Scientist: The target is the PH domain of bovine pleckstrin homology domain-containing family O member 1: PPEKVGWVRKFCGKGIFREIWKNRYVVLKGDQLYISEKEVKDEKNIQEVFDLSDYEKCEELRKSKSRSKKNHSKFTLAHSKQPGNTAPNLIFLAVSPEEKESWINALNSAIT

The starting nanobody is: EVQLVESGGGLVQAGGSLRLSCVASGINFSTSWLAWYRQPPGNERDWVATIVDKYPYYADSVKGRFTVSRDNAKNTLYLQMNSLEPEDTATYYCWDMDTDIWGQGTLVTVSS

Computed backbone of the complex, before any changes:
């Protein structure tokens, strides 16, 4: 069974007036992170797969200009600074501050 | 324009039950991530429960006793609180993560 699964919001870029965040189902299994639009498998549910060997750490947001409770649920999976590594940094909002800590712990444990 | 209005709070004896409601307007209710937080007297707001679509998430302190649910036809978020304990005494707030808007809160007092 996977080490951790759950819903997050994934940062998908900046629009003209606001940041774009999209609902994503995330599955951590071994050293792979699977991200999809829906929990149910089918061809329409586009999945991204990230190899955690391309990443160096997962950490919470250290500072923010906003006082929103959202910031207590933000976390970042940071890519390794190696030449040729094209993996993007991944920025997420967890469903809660407690779930954020759980994701951080699980992802850091999986990073090798 | 966005409004969240909580109701259902009151005084209840330990072991009792209450059902809180949060009626939302001005948001896309069916796609929103809606949460319950509570603020015990003299303390910060603590996360209680979040519902994503039909997937509920709970703080450890309330698992098995509280149930979060929603009725999309009525734009209403619910919190069913059973087996209430004095430490559940708090003002309960509804929060919409997308808009970062809070309701006014509803007071729950649990007497021993």
């Amino acid at each position: 069974p996977p080490e951790k699964v759950g819903w997050v919001r994934k940062f998908c870029g900046k629009g003209i007036f606001r940041e774009i965040w999209k609902n994503r189902y995330v599955v951590l299994k071994g050293d792979q992170l699977y991200i999809s639009e829906k929990e149910v498998k089918d061809e329409k549910n586009i999945q991204e797969v990230f190899d955690l060997s391309d990443y160096e750490k997962c950490e919470e947001l250290r500072k923010s200009k906003s006082r929103s409770k959202k910031n207590h649920s933000k976390f970042t999976l940071a890519h390794s600074k190696q030449p040729g590594n094209t993996a993007p940094n991944l920025i997420f909002l967890a469903v809660s501050p407690e779930e954020k800590e759980s994701w951080i712990n699980a992802l850091n444990s999986a990073i090798t | 324009e966005v409004q969240l209005v909580e109701s259902g709070g009151g005084l209840v004896q330990a072991g009792g039950s209450l059902r809180l409601s949060c009626v939302a307007s001005g948001i896309n209710f069916s796609t929103s991530w809606l949460a319950w937080y509570r603020q015990p007297p003299g303390n910060e707001r603590d996360w209680v429960a979040t519902i994503v679509d039909k997937y509920p998430y709970y703080a450890d302190s309330v698992k098995g006793r509280f149930t979060v649910s929603r009725d999309n036809a009525k734009n209403t978020l619910y919190l069913q609180m059973n087996s209430l304990e004095p430490e559940d005494t708090a003002t309960y707030y509804c929060w919409d993560m997308d808009t970062d808007i809070w309701g006014q809160g509803t007071l729950v007092t649990v007497s021993s």

How does it sit?

Colleague: Every structure and outcome here is computed rather than measured, and numbering is sequential along each chain. The binder's Trp33 in CDR1 lies across target Trp7, Val8, Arg9, Asn23 and Val95, while CDR2 also covers Trp7 and Val95. CDR3 meets target Arg9, Ser68, Lys69 and Lys70, and the framework touches target Lys69 and Ser96 through Glu98. Each step modifies the template, meaning the best design so far.

Scientist: Rate p.Met97Phe: helps, hurts, or neutral?

Colleague: It helps, by prediction. This CDR3 residue keeps its contacts with target Lys70 and now reaches Leu93, so the ring probably covers more hydrophobic surface. This becomes the template.

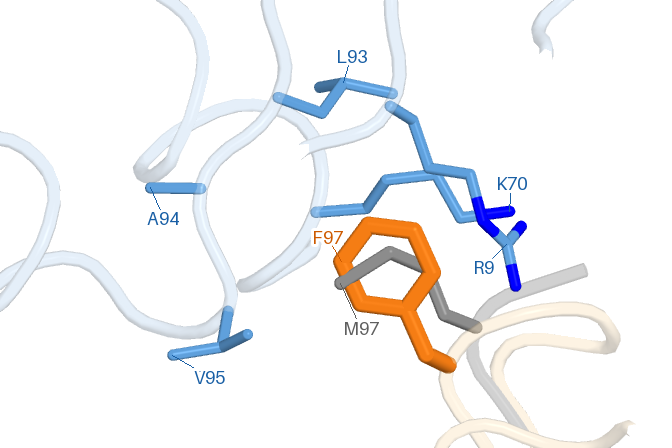
p.Met97Phe, old side chain gray and new orange, with target Lys70, Leu93 and Val95 in blue. Each close-up shows one of several predicted models, with close polar atoms joined by dashes; only those that persist from model to model count as bonds in the text.

Scientist: Can I order p.Tyr55Phe/p.Asp100Glu without losing binding?

Colleague: Yes, predicted binding improves. In CDR2, Phe55 gives up a hydrogen bond to target Glu39 but rests against it and Trp7. In CDR3, the longer Glu100 keeps a hydrogen bond to target Ser68 and lies against Lys70. Either could be responsible, and both enter the template.

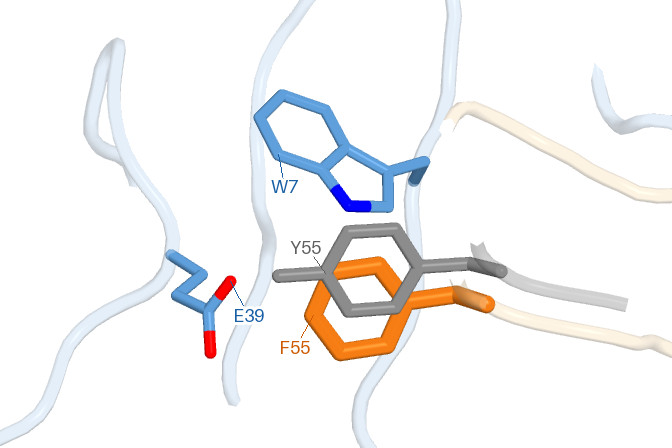
p.Tyr55Phe beside target Trp7 and Glu39.

Scientist: How does binding shift, if at all, with p.Glu100Gln?

Colleague: Predicted binding hardly shifts. Glutamine makes the same contacts with target Ser68 and Lys70, suggesting the charge is dispensable here. The template keeps Glu100.

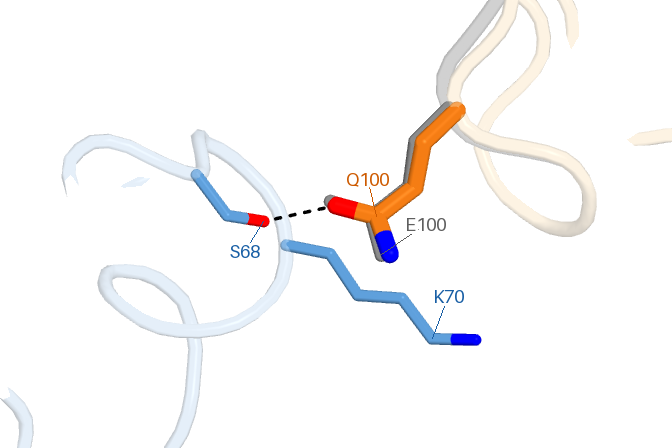
p.Glu100Gln beside target Ser68 and Lys70.

Scientist: Describe the change in predicted affinity from p.Lys54Ser/p.Asp98Glu.

Colleague: It holds steady. Lys54 in CDR2 only grazes target Glu39, so serine forfeits little. In CDR3, Glu98 preserves the salt bridge to target Arg9. Neither replacement is kept.

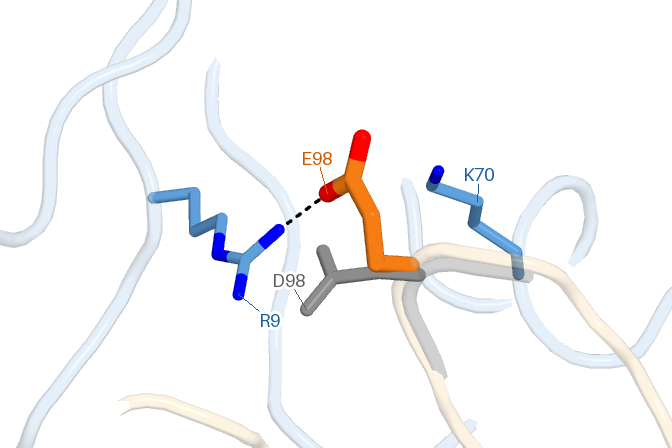
p.Asp98Glu beside target Arg9 and Lys70.

Scientist: Does p.Phe55His help, hurt, or do neither?

Colleague: The prediction is neutral. Histidine loses contact with target Glu39 but still lies against Trp7, perhaps the more important partner. Phe55 stays in the template.

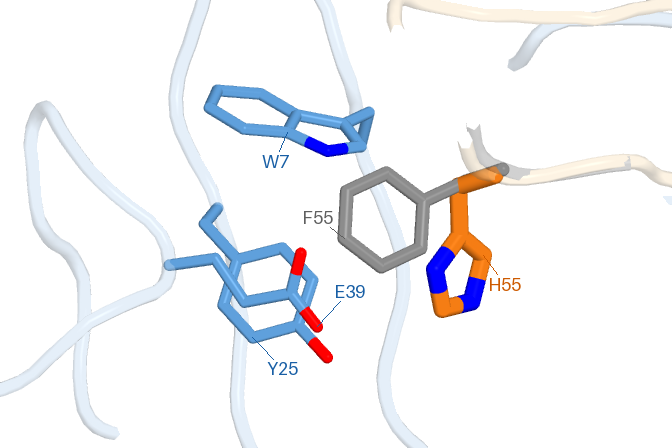
p.Phe55His with target Trp7, Tyr25 and Glu39.

Scientist: Is p.Phe55Met/p.Phe97Tyr safe to order?

Colleague: Yes, binding is expected to hold. Binder Met55 touches target Trp7 and Tyr25, while binder Tyr97 trades contact with target Leu93 for hydrogen bonds to Lys70 and the Ala94 backbone. The template is unchanged.

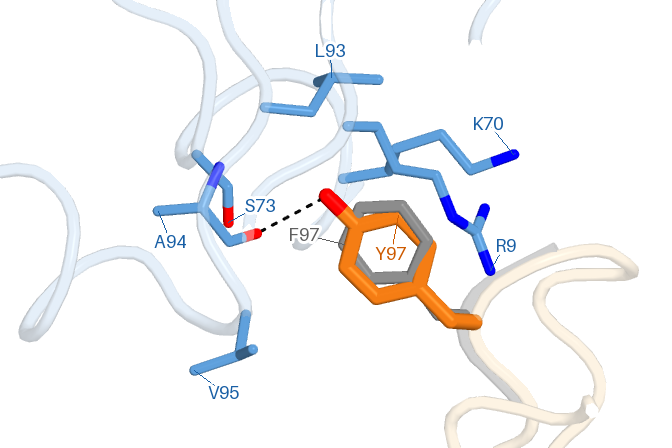
p.Phe97Tyr with target Lys70, Leu93, Ala94 and Val95.

Scientist: Could you tell me whether p.Lys54Gly shifts binding?

Colleague: It stays about level in the prediction. The glancing contact with target Glu39 disappears, and binder Asp53 settles against target Trp7. The lysine seems to contribute little, but remains in the template.

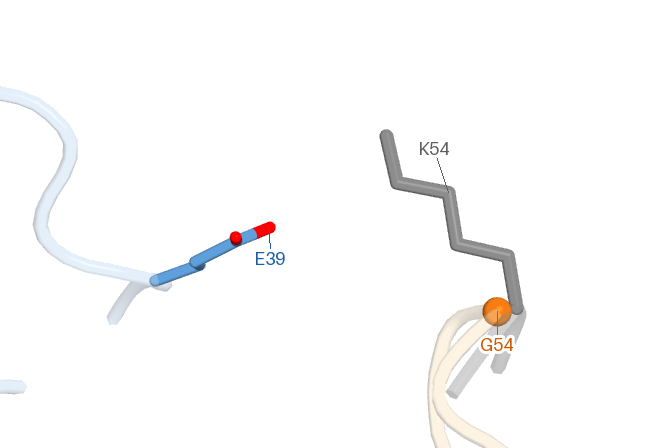
p.Lys54Gly near target Glu39.

Scientist: What happens to predicted affinity with p.Phe55Met/p.Asp98Ile?

Colleague: It falls sharply. Binder Met55 still meets target Trp7, but binder Ile98 touches target Arg9 without a salt bridge. Since Met55 is tolerated in an earlier pair, the likelier cause is a hydrocarbon facing that charged arginine. Both are dropped.

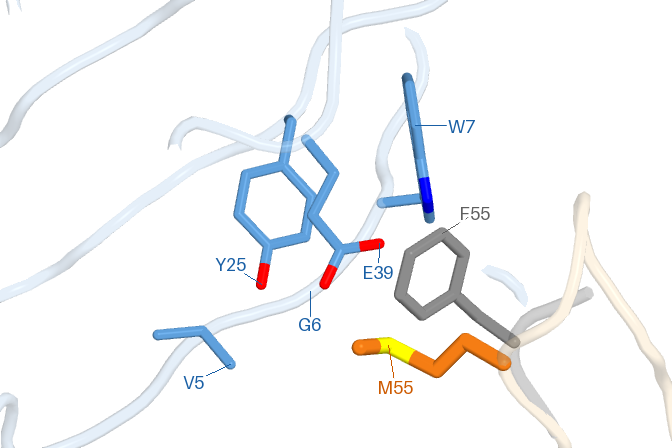
p.Phe55Met with target Trp7, Tyr25 and Glu39.

Scientist: How would you rate p.Phe55Tyr?

Colleague: Neutral, as modelled. Restoring the hydroxyl restores the hydrogen bond to target Glu39 without benefit, which points to binder Glu100 as the source of the second step's gain. The template stands.

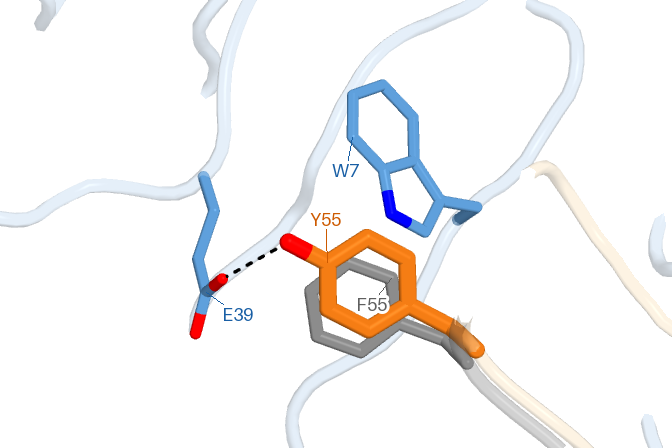
p.Phe55Tyr beside target Trp7 and Glu39.

Scientist: Can I order p.Asp98Gln without worry?

Colleague: No, predicted binding drops steeply. The salt bridge to target Arg9 becomes a hydrogen bond from an uncharged amide, which may be a poorer partner in this geometry. The template keeps Asp98.

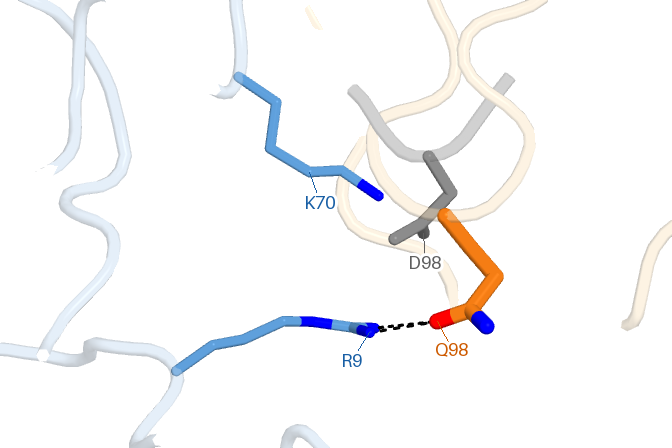
p.Asp98Gln beside target Arg9 and Lys70.

Scientist: Which way, if any, does p.Tyr57Gln shift binding?

Colleague: Upward, in the prediction. This CDR2 residue leaves target Gly6, keeps its contact with Val95 and its hydrogen bond to the Trp7 backbone, and adds another to Glu99. An amide can donate and accept at once, which plausibly suits this polar spot. Gln57 joins the template.

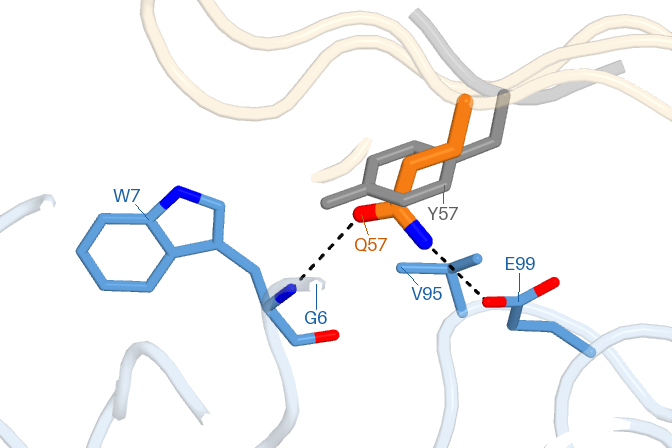
p.Tyr57Gln with target Gly6, Trp7, Val95 and Glu99.

Scientist: Describe predicted affinity after p.Trp33Phe/p.Phe97Trp.

Colleague: It falls. The binder's smaller Phe33 no longer reaches target Trp7, and its bulkier Trp97 exchanges target Val95 for Arg9. Lost hydrophobic contact at either site could explain this, and neither is kept.

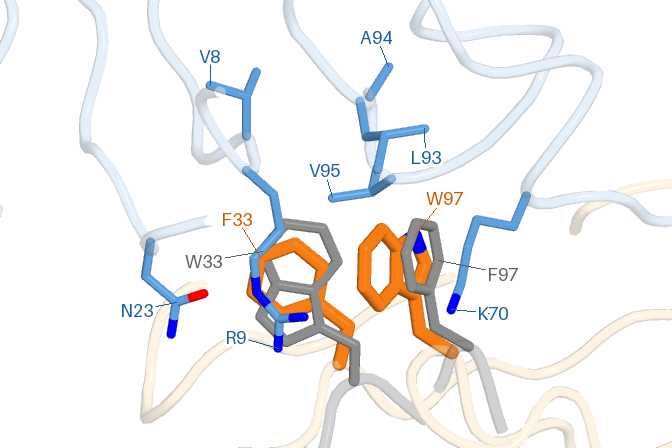
p.Trp33Phe/p.Phe97Trp with target Val8, Arg9, Leu93 and Val95.

Scientist: Rate p.Phe97Trp/p.Glu100Pro.

Colleague: It hurts predicted binding. Binder Trp97 touches more of the target, adding Ser73 and Ala94, but binder Pro100 loses the hydrogen bond to target Ser68 and only brushes Lys70. Proline may also constrain the loop, though neither replacement is isolated. The template stays.

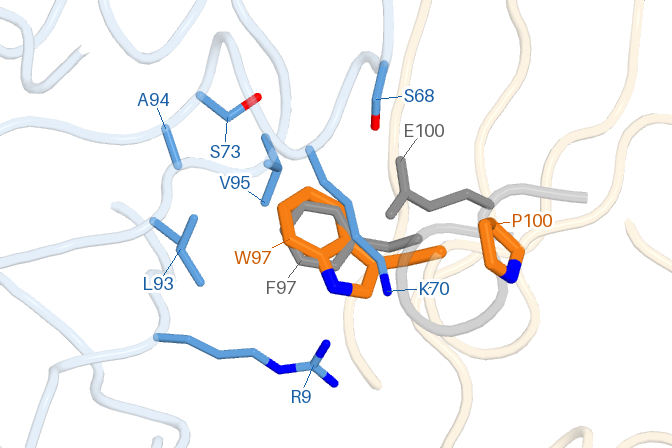
p.Phe97Trp/p.Glu100Pro with target Ser68, Lys70, Ser73 and Leu93.

Scientist: Could I order p.Thr31Asn/p.Asp98Thr and keep binding?

Colleague: No, a large drop is predicted. Position 31 in CDR1 scarcely reaches target Arg9 either way, whereas binder Thr98 loses the salt bridge to it, making that the likelier cause. Both are discarded.

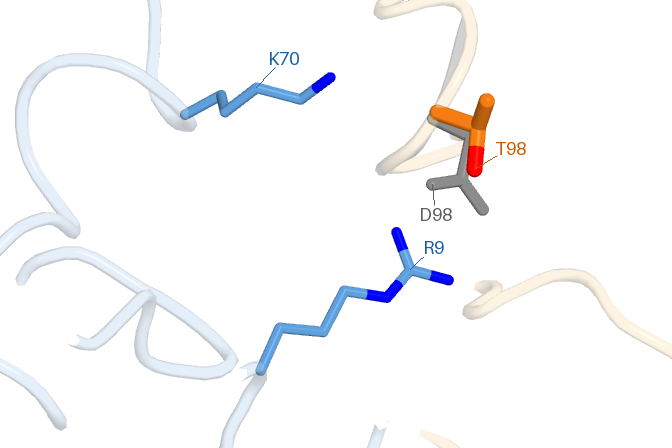
p.Asp98Thr beside target Arg9 and Lys70.

Scientist: Does binding shift with p.Trp33Phe/p.Gln57Phe?

Colleague: Predicted binding shifts far downward. Binder Phe33 again misses target Trp7. Binder Phe57 touches that residue but forfeits the hydrogen bonds to its backbone and to target Glu99. Both losses may contribute, and the template is retained.

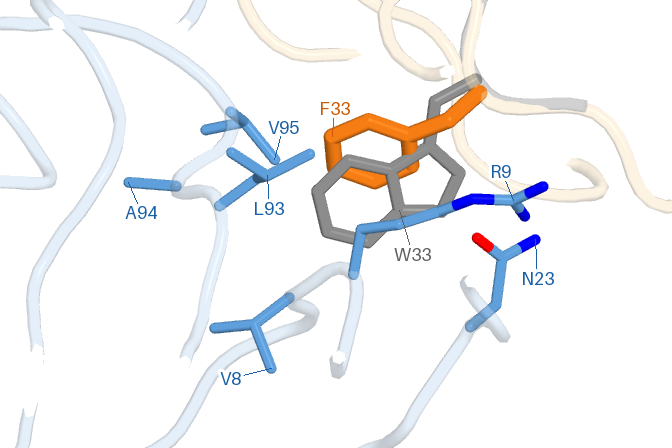
p.Trp33Phe, with the old binder overlaid on the new pose, near target Val8, Arg9 and Val95.

Scientist: How does predicted affinity respond to p.Thr50Tyr/p.Phe55Tyr?

Colleague: It falls heavily. Tyr50 in CDR2 still touches target Val95. In this template Phe55 spans target Val5, Gly6, Trp7, Tyr25 and Glu39, whereas tyrosine there keeps only Trp7. Since p.Phe55Tyr alone is neutral on the earlier template, the bulk of binder Tyr50 may be displacing the loop. Neither is kept.

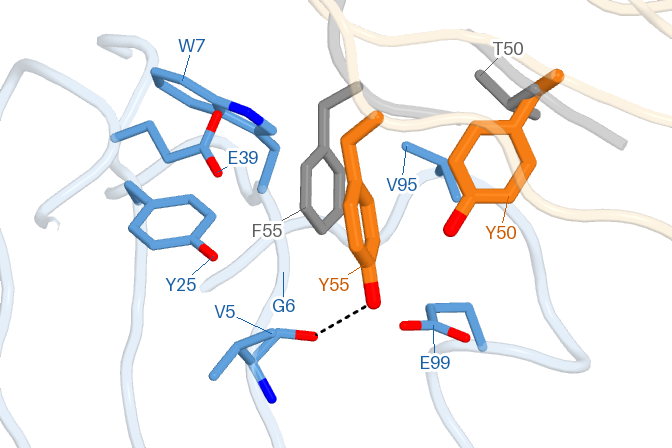
p.Thr50Tyr/p.Phe55Tyr with target Trp7, Tyr25, Glu39 and Val95.

Scientist: Is p.Asp98Asn helpful, harmful, or neutral?

Colleague: Neutral, by prediction. Asparagine replaces the salt bridge to target Arg9 with a hydrogen bond, so charge appears not to be essential. Glutamine makes similar contacts yet fares far worse; the contacts don't explain why, though asparagine does preserve aspartate's length. Asp98 stays in the template.

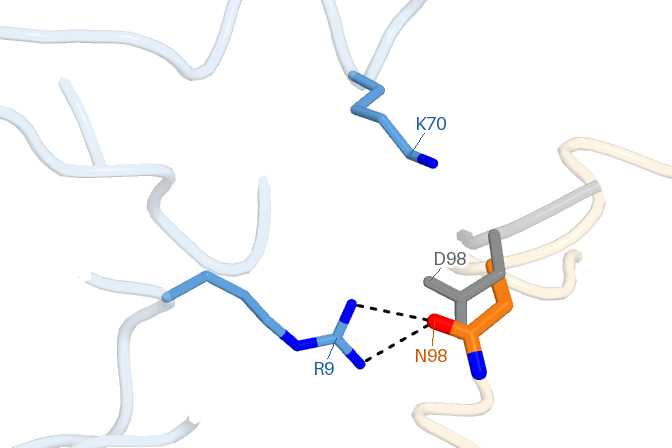
p.Asp98Asn beside target Arg9 and Lys70.

Scientist: Which design is best overall?

Colleague: The one carrying p.Tyr55Phe/p.Tyr57Gln/p.Met97Phe/p.Asp100Glu, which has a confidently modelled interface and is predicted to bind far better than the start: EVQLVESGGGLVQAGGSLRLSCVASGINFSTSWLAWYRQPPGNERDWVATIVDKFPQYADSVKGRFTVSRDNAKNTLYLQMNSLEPEDTATYYCWDFDTEIWGQGTLVTVSS

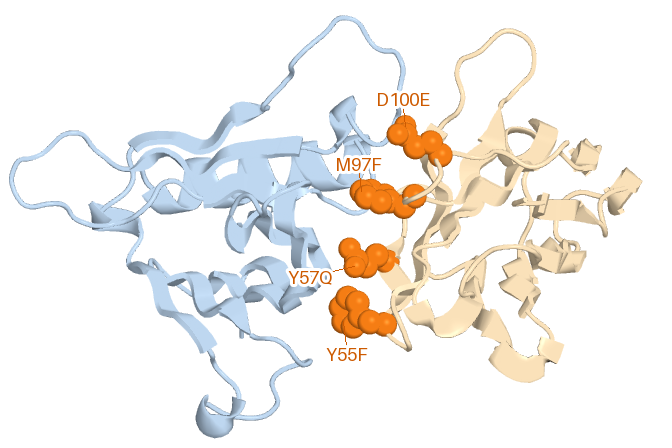
The final complex, target pale blue and binder pale orange, with side chains that differ from the start as orange spheres.

Scientist: What does this target want from a binder?

Colleague: The predictions favor hydrophobic cover with well-placed polar partners. On the binder, that means phenylalanine at 97 against target Leu93 and Val95, glutamine at 57 linking the target's Trp7 backbone and Glu99, and glutamate or glutamine at 100 reaching target Ser68 and Lys70. Binder position 98 does best with aspartate, glutamate or asparagine facing target Arg9. Binder position 54 is permissive, and 55 accepts several side chains that lie against target Trp7.

They disfavor glutamine at binder position 98. On evidence from paired replacements only, they also disfavor isoleucine or threonine there, shrinking Trp33 to phenylalanine, tyrosine at 50, phenylalanine at 57, tryptophan at 97 and proline at 100.